# Substitutions in a minibinder against a streptococcal DUF3862 protein

The target is a DUF3862 domain-containing protein from Streptococcus; the sequence shown may cover only part of it.

Target sequence: MKKIGLLGLTLLSVATLSACSSSKTDNKNTSSSSSVEQTTSSTSAEETKKAVRSVYDSVVVGDLMNNGEGGTTKDTVINAYGNPASTSTTSLNGMNVEQVTWIGNGNATGITISIQFINNNATSKMISGFQFSRDSKIGLTEFNNLATGTSYADVVNTLGEPDTTSESLISGSKSVTANWITGIKGNVGANFVLQFTNDSLTSKSQSGLTD

Starting binder, 63 residues: NNFNFTLDHYIRMMLKIITQIEEKKKDGGNEKEIKILEEYLKLLMKLMFEAIYDEYRKERKKN

The two are predicted to dock like this:
Amino acid sequence: MKKIGLLGLTLLSVATLSACSSSKTDNKNTSSSSSVEQTTSSTSAEETKKAVRSVYDSVVVGDLMNNGEGGTTKDTVINAYGNPASTSTTSLNGMNVEQVTWIGNGNATGITISIQFINNNATSKMISGFQFSRDSKIGLTEFNNLATGTSYADVVNTLGEPDTTSESLISGSKSVTANWITGIKGNVGANFVLQFTNDSLTSKSQSGLTD
Amino acid sequence: NNFNFTLDHYIRMMLKIITQIEEKKKDGGNEKEIKILEEYLKLLMKLMFEAIYDEYRKERKKN
């Protein structure tokens, strides 16, 4: 029995891109101290994660009811991430729907990205297993102050980016679910989830946040 | 955990689709769109089941 998770070759391309960016300008400093090498290695891992997240954030979802028109194409995502770990195909009223999954390896280990394509256009995307490295600034006060109707951009300006998201567009209704698990004042495992419809906050929930 | 977020994703999408089907039934003349949404609901249910099955396999392997 083969493990689907072992097919994580797709994010090697992203790791290579980050390594190329990191190594282009600093060839001379490789012989310095072991502290510098450890810092450079840690910085390289963060650059890989940022590149993976940047590609994910750039994916535009198109409307499922309009054959995904305006969505990022599958070829565009494959060019950025490489070959997917898995693809499943089904028929939806005569249209091919593809669920395509990339599983991170190396410096991107733990990250999973799933995108649905209709007629090769993205219509749904999800990233899981991603975490920002950041100071814990969001507590119960900040969470309780979030108001229904607040835009996604305003939340991001106030609280920073969510660690994980899912997003879809169906019949002109864009849904975003967003989860923060870092940057939080709280107990072990503290997190909160926000839901947006058409850029407007519609619900919030939290577990374990403190002040 | 990644599984809880994935499960929540599918459940919320399914609920949104059910709401859209209900709204489209009110206006008449949406039969093709309703059929597409009903078939997409079946796909989401399949994907949710696959995610549950994958989590079950991972839990078995943890010992």
């Amino acid at each position: 029995m083969k493990k689907i998770g072992l097919l994580g070759l797709t994010l090697l391309s992203v790791a290579t891109l980050s390594a190329c960016s990191s190594s282009k300008t600093d060839n001379k400093n490789t012989s310095s101290s072991s502290s510098v090498e450890q810092t450079t290695s840690s910085t390289s891992a963060e650059e890989t994660k940022k590149a993976v997240r940047s590609v994910y954030d750039s994916v535009v979802v198109g409307d499922l009811m309009n054959n995904g028109e305006g969505g990022t194409t599958k070829d565009t995502v494959i060019n950025a991430y490489g070959n997917p770990a898995s693809t499943s195909t089904t028929s939806l009223n005569g249209m091919n729907v593809e669920q395509v999954t990339w599983i991170g390896n190396g410096n991107a280990t733990g990250i999973t990205i799933s995108i649905q394509f209709i007629n090769n256009n993205a219509t749904s995307k999800m990233i899981s297993g991603f975490q920002f490295s950041r100071d814990s600034k969001i507590g119960l006060t900040e969470f309780n102050n979030l108001a229904t109707g607040t835009s996604y951009a305003d939340v991001v300006n106030t609280l920073g980016e969510p660690d994980t998201t899912s997003e879809s567009l169906i019949s002109g209704s864009k849904s975003v679910t967003a989860n923060w698990i870092t940057g939080i004042k709280g107990n072990v495992g503290a997190n909160f989830v926000l839901q947006f419809t058409n850029d407007s906050l519609t619900s919030k929930s939290q577990s374990g946040l403190t002040d | 955990n990644n599984f809880n977020f994935t499960l929540d994703h599918y459940i919320r999408m399914m609920l949104k689709i059910i709401t859209q089907i209900e709204e489209k039934k009110k206006d008449g003349g949406n039969e093709k769109e309703i059929k597409i949404l009903e078939e997409y609901l079946k796909l989401l249910m399949k994907l949710m089941f696959e995610a549950i099955y994958d989590e079950y396999r991972k839990e078995r392997k943890k010992n």

The site is mostly β-strand surface, rich in serine, threonine and glutamine, with exposed hydrophobic side chains such as Met126 and Ile170, and a loop carrying Leu64 and Met65. The binder lays two helices across it.

All structures and effects here are computational: prediction, not an assay, decides each outcome. Every trial is compared with the parent sequence, the best design up to that point.

## Trial 1: Arg12Ile + Gln20Ala

Arg12Ile + Gln20Ala, both in helix 1, ranks far worse and yields no reliable binding pose. In the parent, Arg12 rests against target Gln195, while Gln20 packs on target Ile170 and hydrogen-bonds to its backbone and to Ser171. Alanine cannot make those side-chain bonds, but this trial alone cannot apportion the blame.

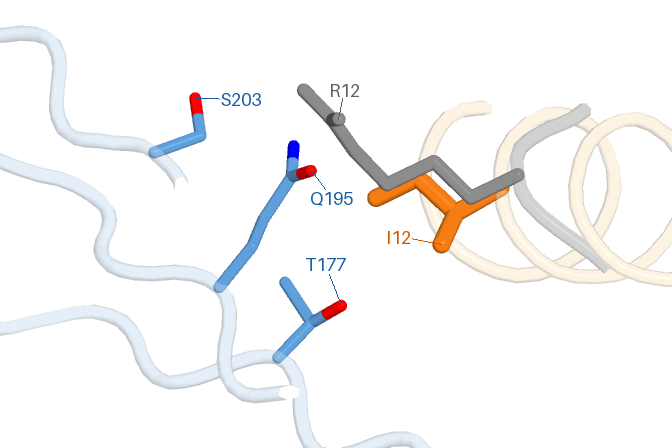
Arg12Ile near target Thr177, Gln195 and Ser203, with the old side chain gray, the new one orange and target residues blue. Each close-up shows one of several predicted models, with close polar atoms joined by dashes; the description keeps to bonds found in a majority of the models.

## Trial 2: Thr6Leu

Thr6Leu ranks worse. Either side chain at this helix 1 position touches target Met126. Some contacts appear elsewhere, but binder Phe5 loses target Asn179 and binder Tyr40 loses Ile170. The larger leucine may disturb how the binder sits.

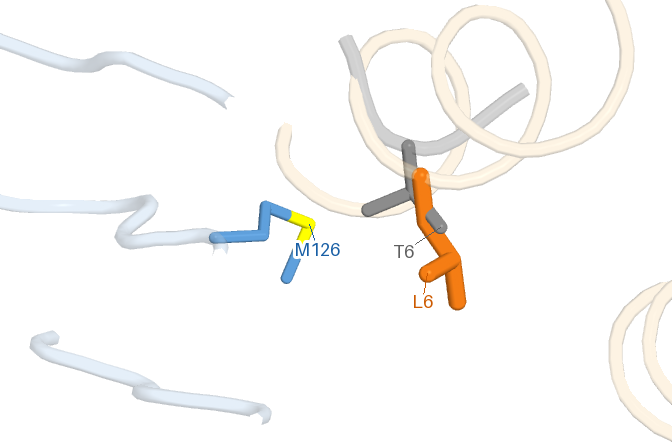
Thr6Leu beside target Met126.

## Trial 3: Phe5Arg

With Phe5Arg the design ranks far worse, and no trustworthy pose emerges. The binder's ring had covered target Met126, Thr164, Thr165, Ser166, Thr177 and Asn179. A flexible, charged arginine is probably a poor replacement for a flat hydrophobic face on this uncharged patch.

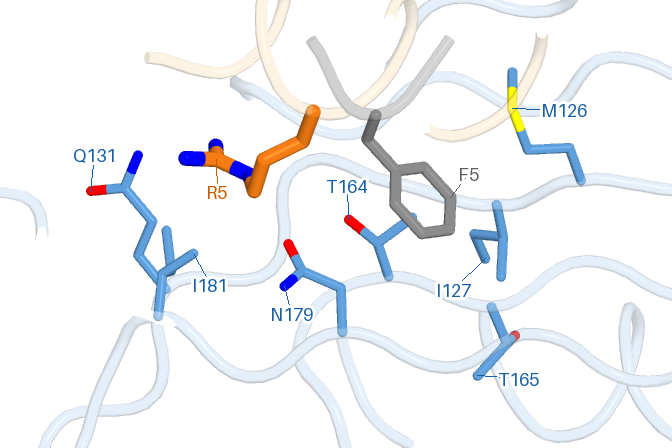
Phe5Arg among target residues including Met126, Thr164, Thr165 and Asn179.

## Trial 4: Met13Leu + Leu47Phe

Met13Leu + Leu47Phe ranks better. Binder residue 13 only grazes the target before and after. In helix 2, Leu47 packed against target Gln99 alone, whereas Phe47 also reaches Ser88, Val97 and Gln116, and its backbone hydrogen-bonds to Gln99. That broader coverage is the likelier explanation, although neither substitution is tested separately. Both enter the parent sequence.

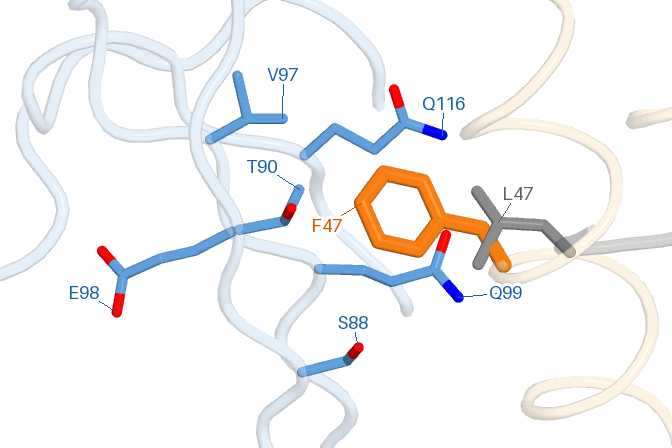
Leu47Phe with target residues including Ser88, Val97, Gln99 and Gln116.

## Trial 5: Phe5Met + Tyr40Thr

The pair Phe5Met + Tyr40Thr ranks far worse, leaving the pose uncertain. Each helix gives up an aromatic ring: Phe5 on the target's Met126 patch, and Tyr40, which packed against target Leu64 and Leu92 and hydrogen-bonded to Gln116. Methionine lacks the flat face and threonine the reach, so either could be responsible.

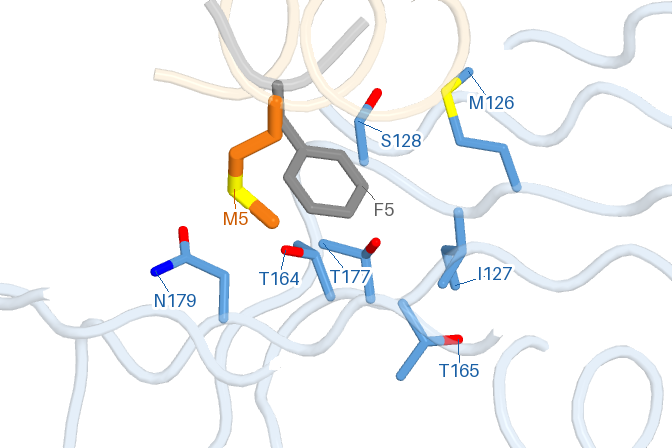
Phe5Met, with the variant laid onto the earlier pose, near target Met126, Thr164, Thr165 and Asn179.

## Trial 6: Asp8Tyr

Asp8Tyr ranks better and is carried forward. The short aspartate in helix 1 hardly reached target Thr177. Tyrosine packs against Thr177 and Val193 and hydrogen-bonds to Gln195, suiting a surface that mixes methyl groups with polar ones. Binder Phe3 also settles onto target Asn179 and Val193, and Phe5 onto Thr177, which may outweigh the backbone hydrogen bonds lost elsewhere.

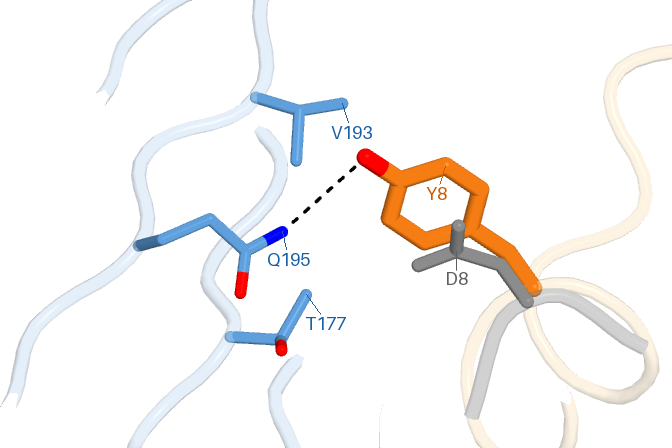
Asp8Tyr with target Thr177, Val193 and Gln195.

## Trial 7: Ile36Lys

Ile36Lys, in helix 2, ranks far worse. Isoleucine sat against target Met65, Leu92 and Asn93. Lysine keeps Met65 and hydrogen-bonds to Asn67 and the Leu64 backbone, but leaves Leu92 and Asn93; binder Phe3 loses its packing too. Exposed hydrogen bonds apparently do not repay the lost hydrophobic fit.

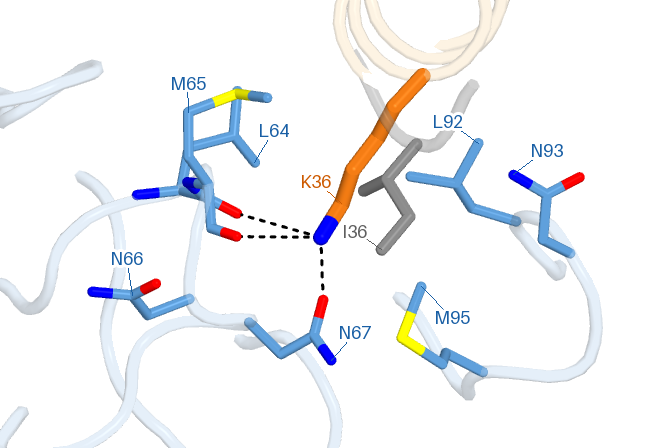
Ile36Lys near target Leu64, Met65, Asn67, Leu92 and Asn93.

## Trial 8: His9Phe + Tyr10Phe

Combining His9Phe + Tyr10Phe gives a design that ranks far worse. Both helix 1 positions stay aromatic but lose their polar groups. Phe9 still packs against target Met126 and Ser166, without histidine's hydrogen bond to Ser166. Phe10 loses the bond to target Gln99 and only brushes it. Either loss could matter.

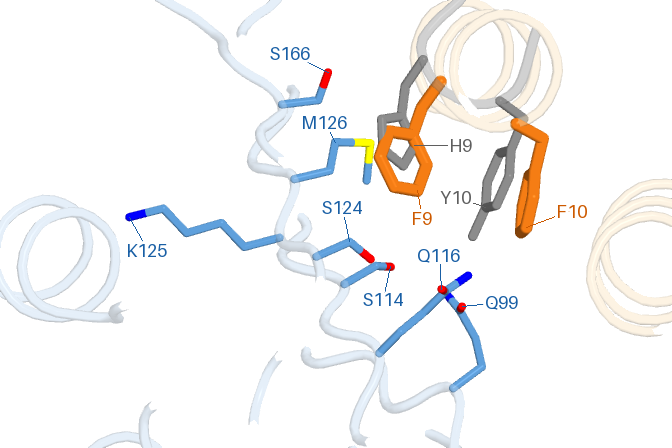
His9Phe + Tyr10Phe near target Gln99, Met126 and Ser166.

## Trial 9: His9Phe + Glu39Thr

His9Phe + Glu39Thr ranks far worse. The bond to target Ser166 again disappears. In helix 2, Glu39 scarcely met target Leu92, whereas Thr39 packs against Leu92 and Met95 and hydrogen-bonds to Asn93. However, the pose shifts, and binder Phe3 and Ile36 both lose contacts.

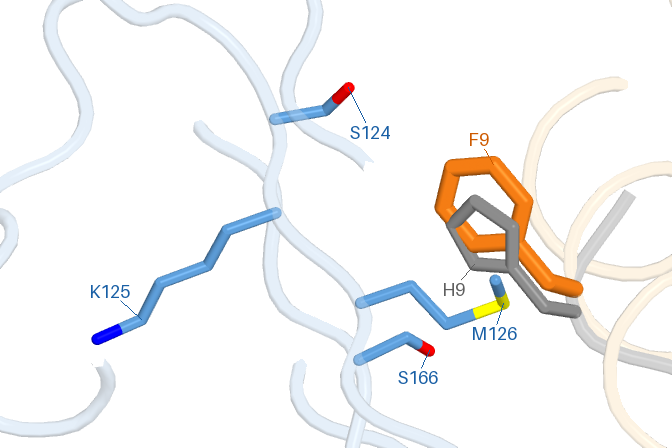
His9Phe near target Ser124, Lys125, Met126 and Ser166.

## Trial 10: Glu39Thr

On its own, Glu39Thr ranks worse. Threonine makes the same new contacts with target Leu92, Met95 and Asn93, while binder Ile36 again loses Leu92 and Phe3 loses Asn179 and Val193. The local gain seems to cost established packing. The milder decline suggests that His9Phe added harm in trial 9.

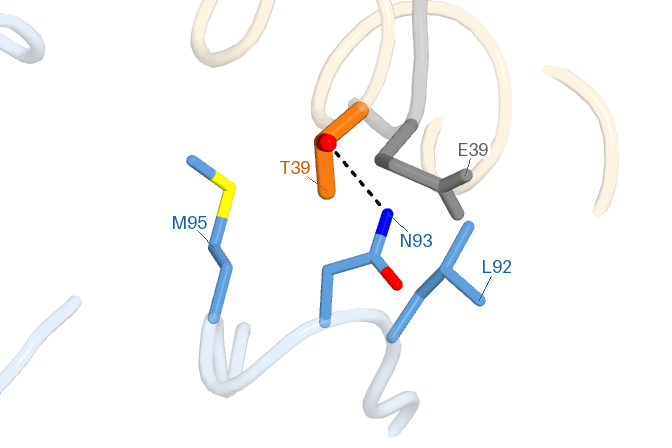
Glu39Thr with target Leu92, Asn93 and Met95.

## Trial 11: Thr6Leu

Tried on the current parent sequence, Thr6Leu ranks far worse. Leucine still touches target Met126, but binder Phe5 loses Ser166 and Phe3 loses its packing. In both backgrounds Phe5 gives up a contact, consistent with extra bulk unsettling its neighbor.

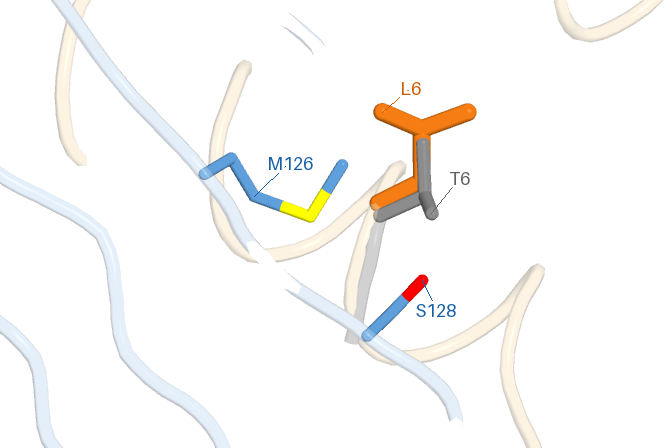
Thr6Leu near target Met126 and Ser128.

## Trial 12: Arg12Ile

Arg12Ile alone ranks about the same and is not kept. Isoleucine packs against target Gln195 as arginine did, so the charge seems dispensable. This points to Gln20Ala as the main problem in trial 1, though the parent sequence has since changed.

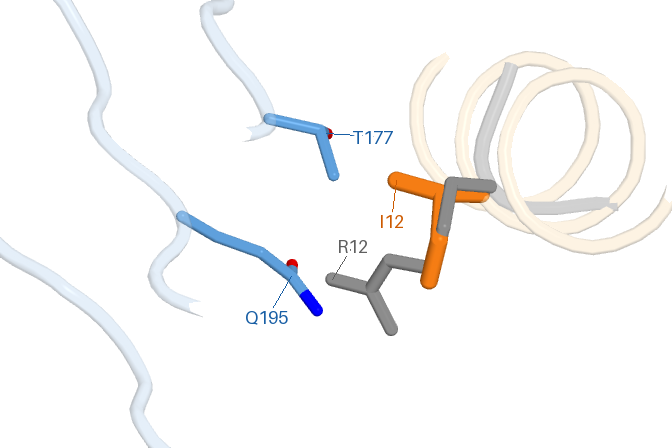
Arg12Ile near target Thr177 and Gln195.

## Trial 13: Glu33Asp

Glu33Asp leaves the ranking essentially unchanged, and the parent sequence stands. The shorter acid in helix 2 still touches target Met65, so exact length appears unimportant here.

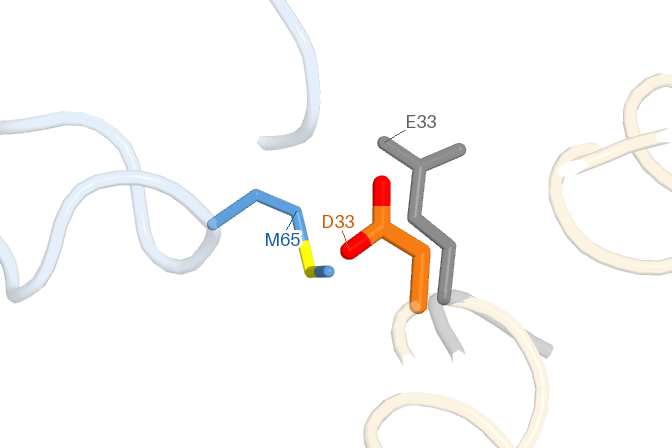
Glu33Asp beside target Met65.

## Trial 14: Tyr10Phe

By itself, Tyr10Phe ranks worse. The ring still packs against target Gln99, but its hydrogen bond goes, as do the binder's Phe47 backbone bond to Gln99 and Phe3's packing. The hydroxyl may help hold Gln99 between the two helices. The steeper fall in trial 8 again implicates His9Phe.

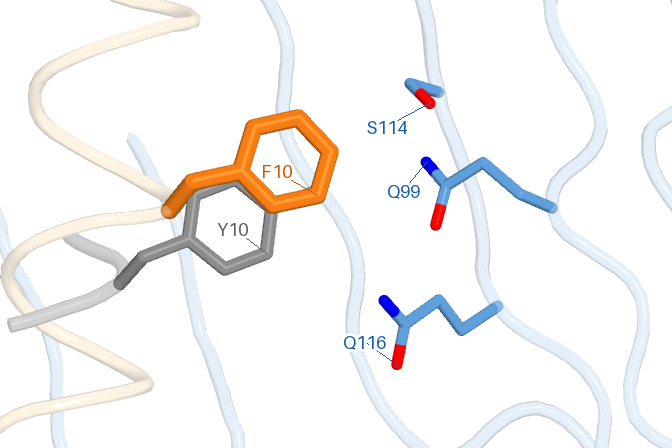
Tyr10Phe near target Gln99, Ser114 and Gln116.

## Trial 15: His9Phe + Glu39Leu

His9Phe + Glu39Leu ranks far worse. Leu39 packs against target Leu92, but Phe9 cannot hydrogen-bond to Ser166, binder Phe5 loses that same serine, and Phe3 loses its contacts. His9Phe is never tested alone, yet every pair containing it fares badly.

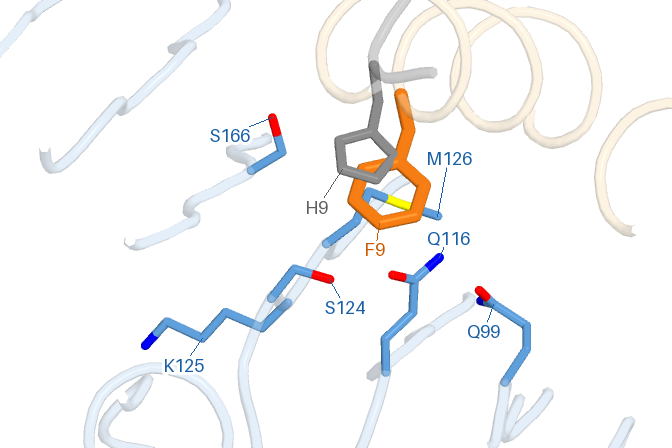
His9Phe with target residues including Ser124, Met126 and Ser166.

## The final design

The best design comes from trial 6 and carries Asp8Tyr + Met13Leu + Leu47Phe. It ranks far better than the start, and its interface is predicted with confidence.

Final sequence: NNFNFTLYHYIRLMLKIITQIEEKKKDGGNEKEIKILEEYLKLLMKFMFEAIYDEYRKERKKN

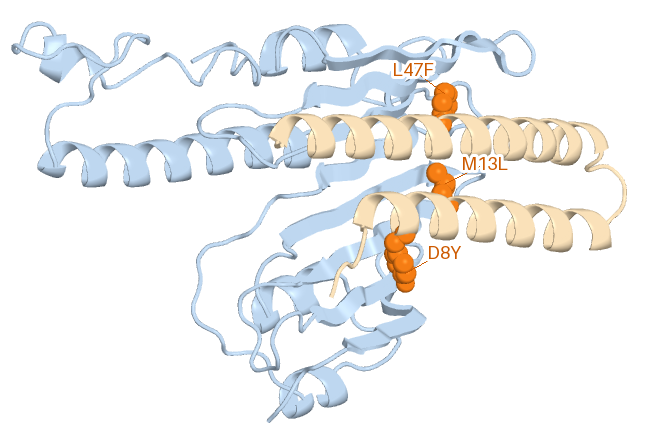
The final complex, target pale blue and binder pale orange, with side chains that differ from the start as orange spheres.

## What this target wants from a binder

The predictions favor aromatic rings spread across the target's strands: binder Phe5 over Met126 and Thr164 to Ser166, Tyr8 over Thr177 and Val193, and probably Phe47 by Val97 and Gln99. Binder Phe3's packing on Asn179 and Val193 accompanies the better ranking, though it is never tested directly.

They also favor side chains that both pack and hydrogen-bond: Tyr8 to target Gln195, Tyr10 to Gln99 and, on less direct evidence, His9 to Ser166, Gln20 to Ser171 and the Ile170 backbone, and Tyr40 to Gln116. Position 36 seems to want a hydrophobic side chain against target Met65 and Leu92, while positions 12 and 33 tolerate the replacements tried.

The predictions argue against positive charge at binder positions 5 and 36, leucine at 6, stripping the polar groups from 9 and 10, and gaining contacts at 39 at the expense of existing packing.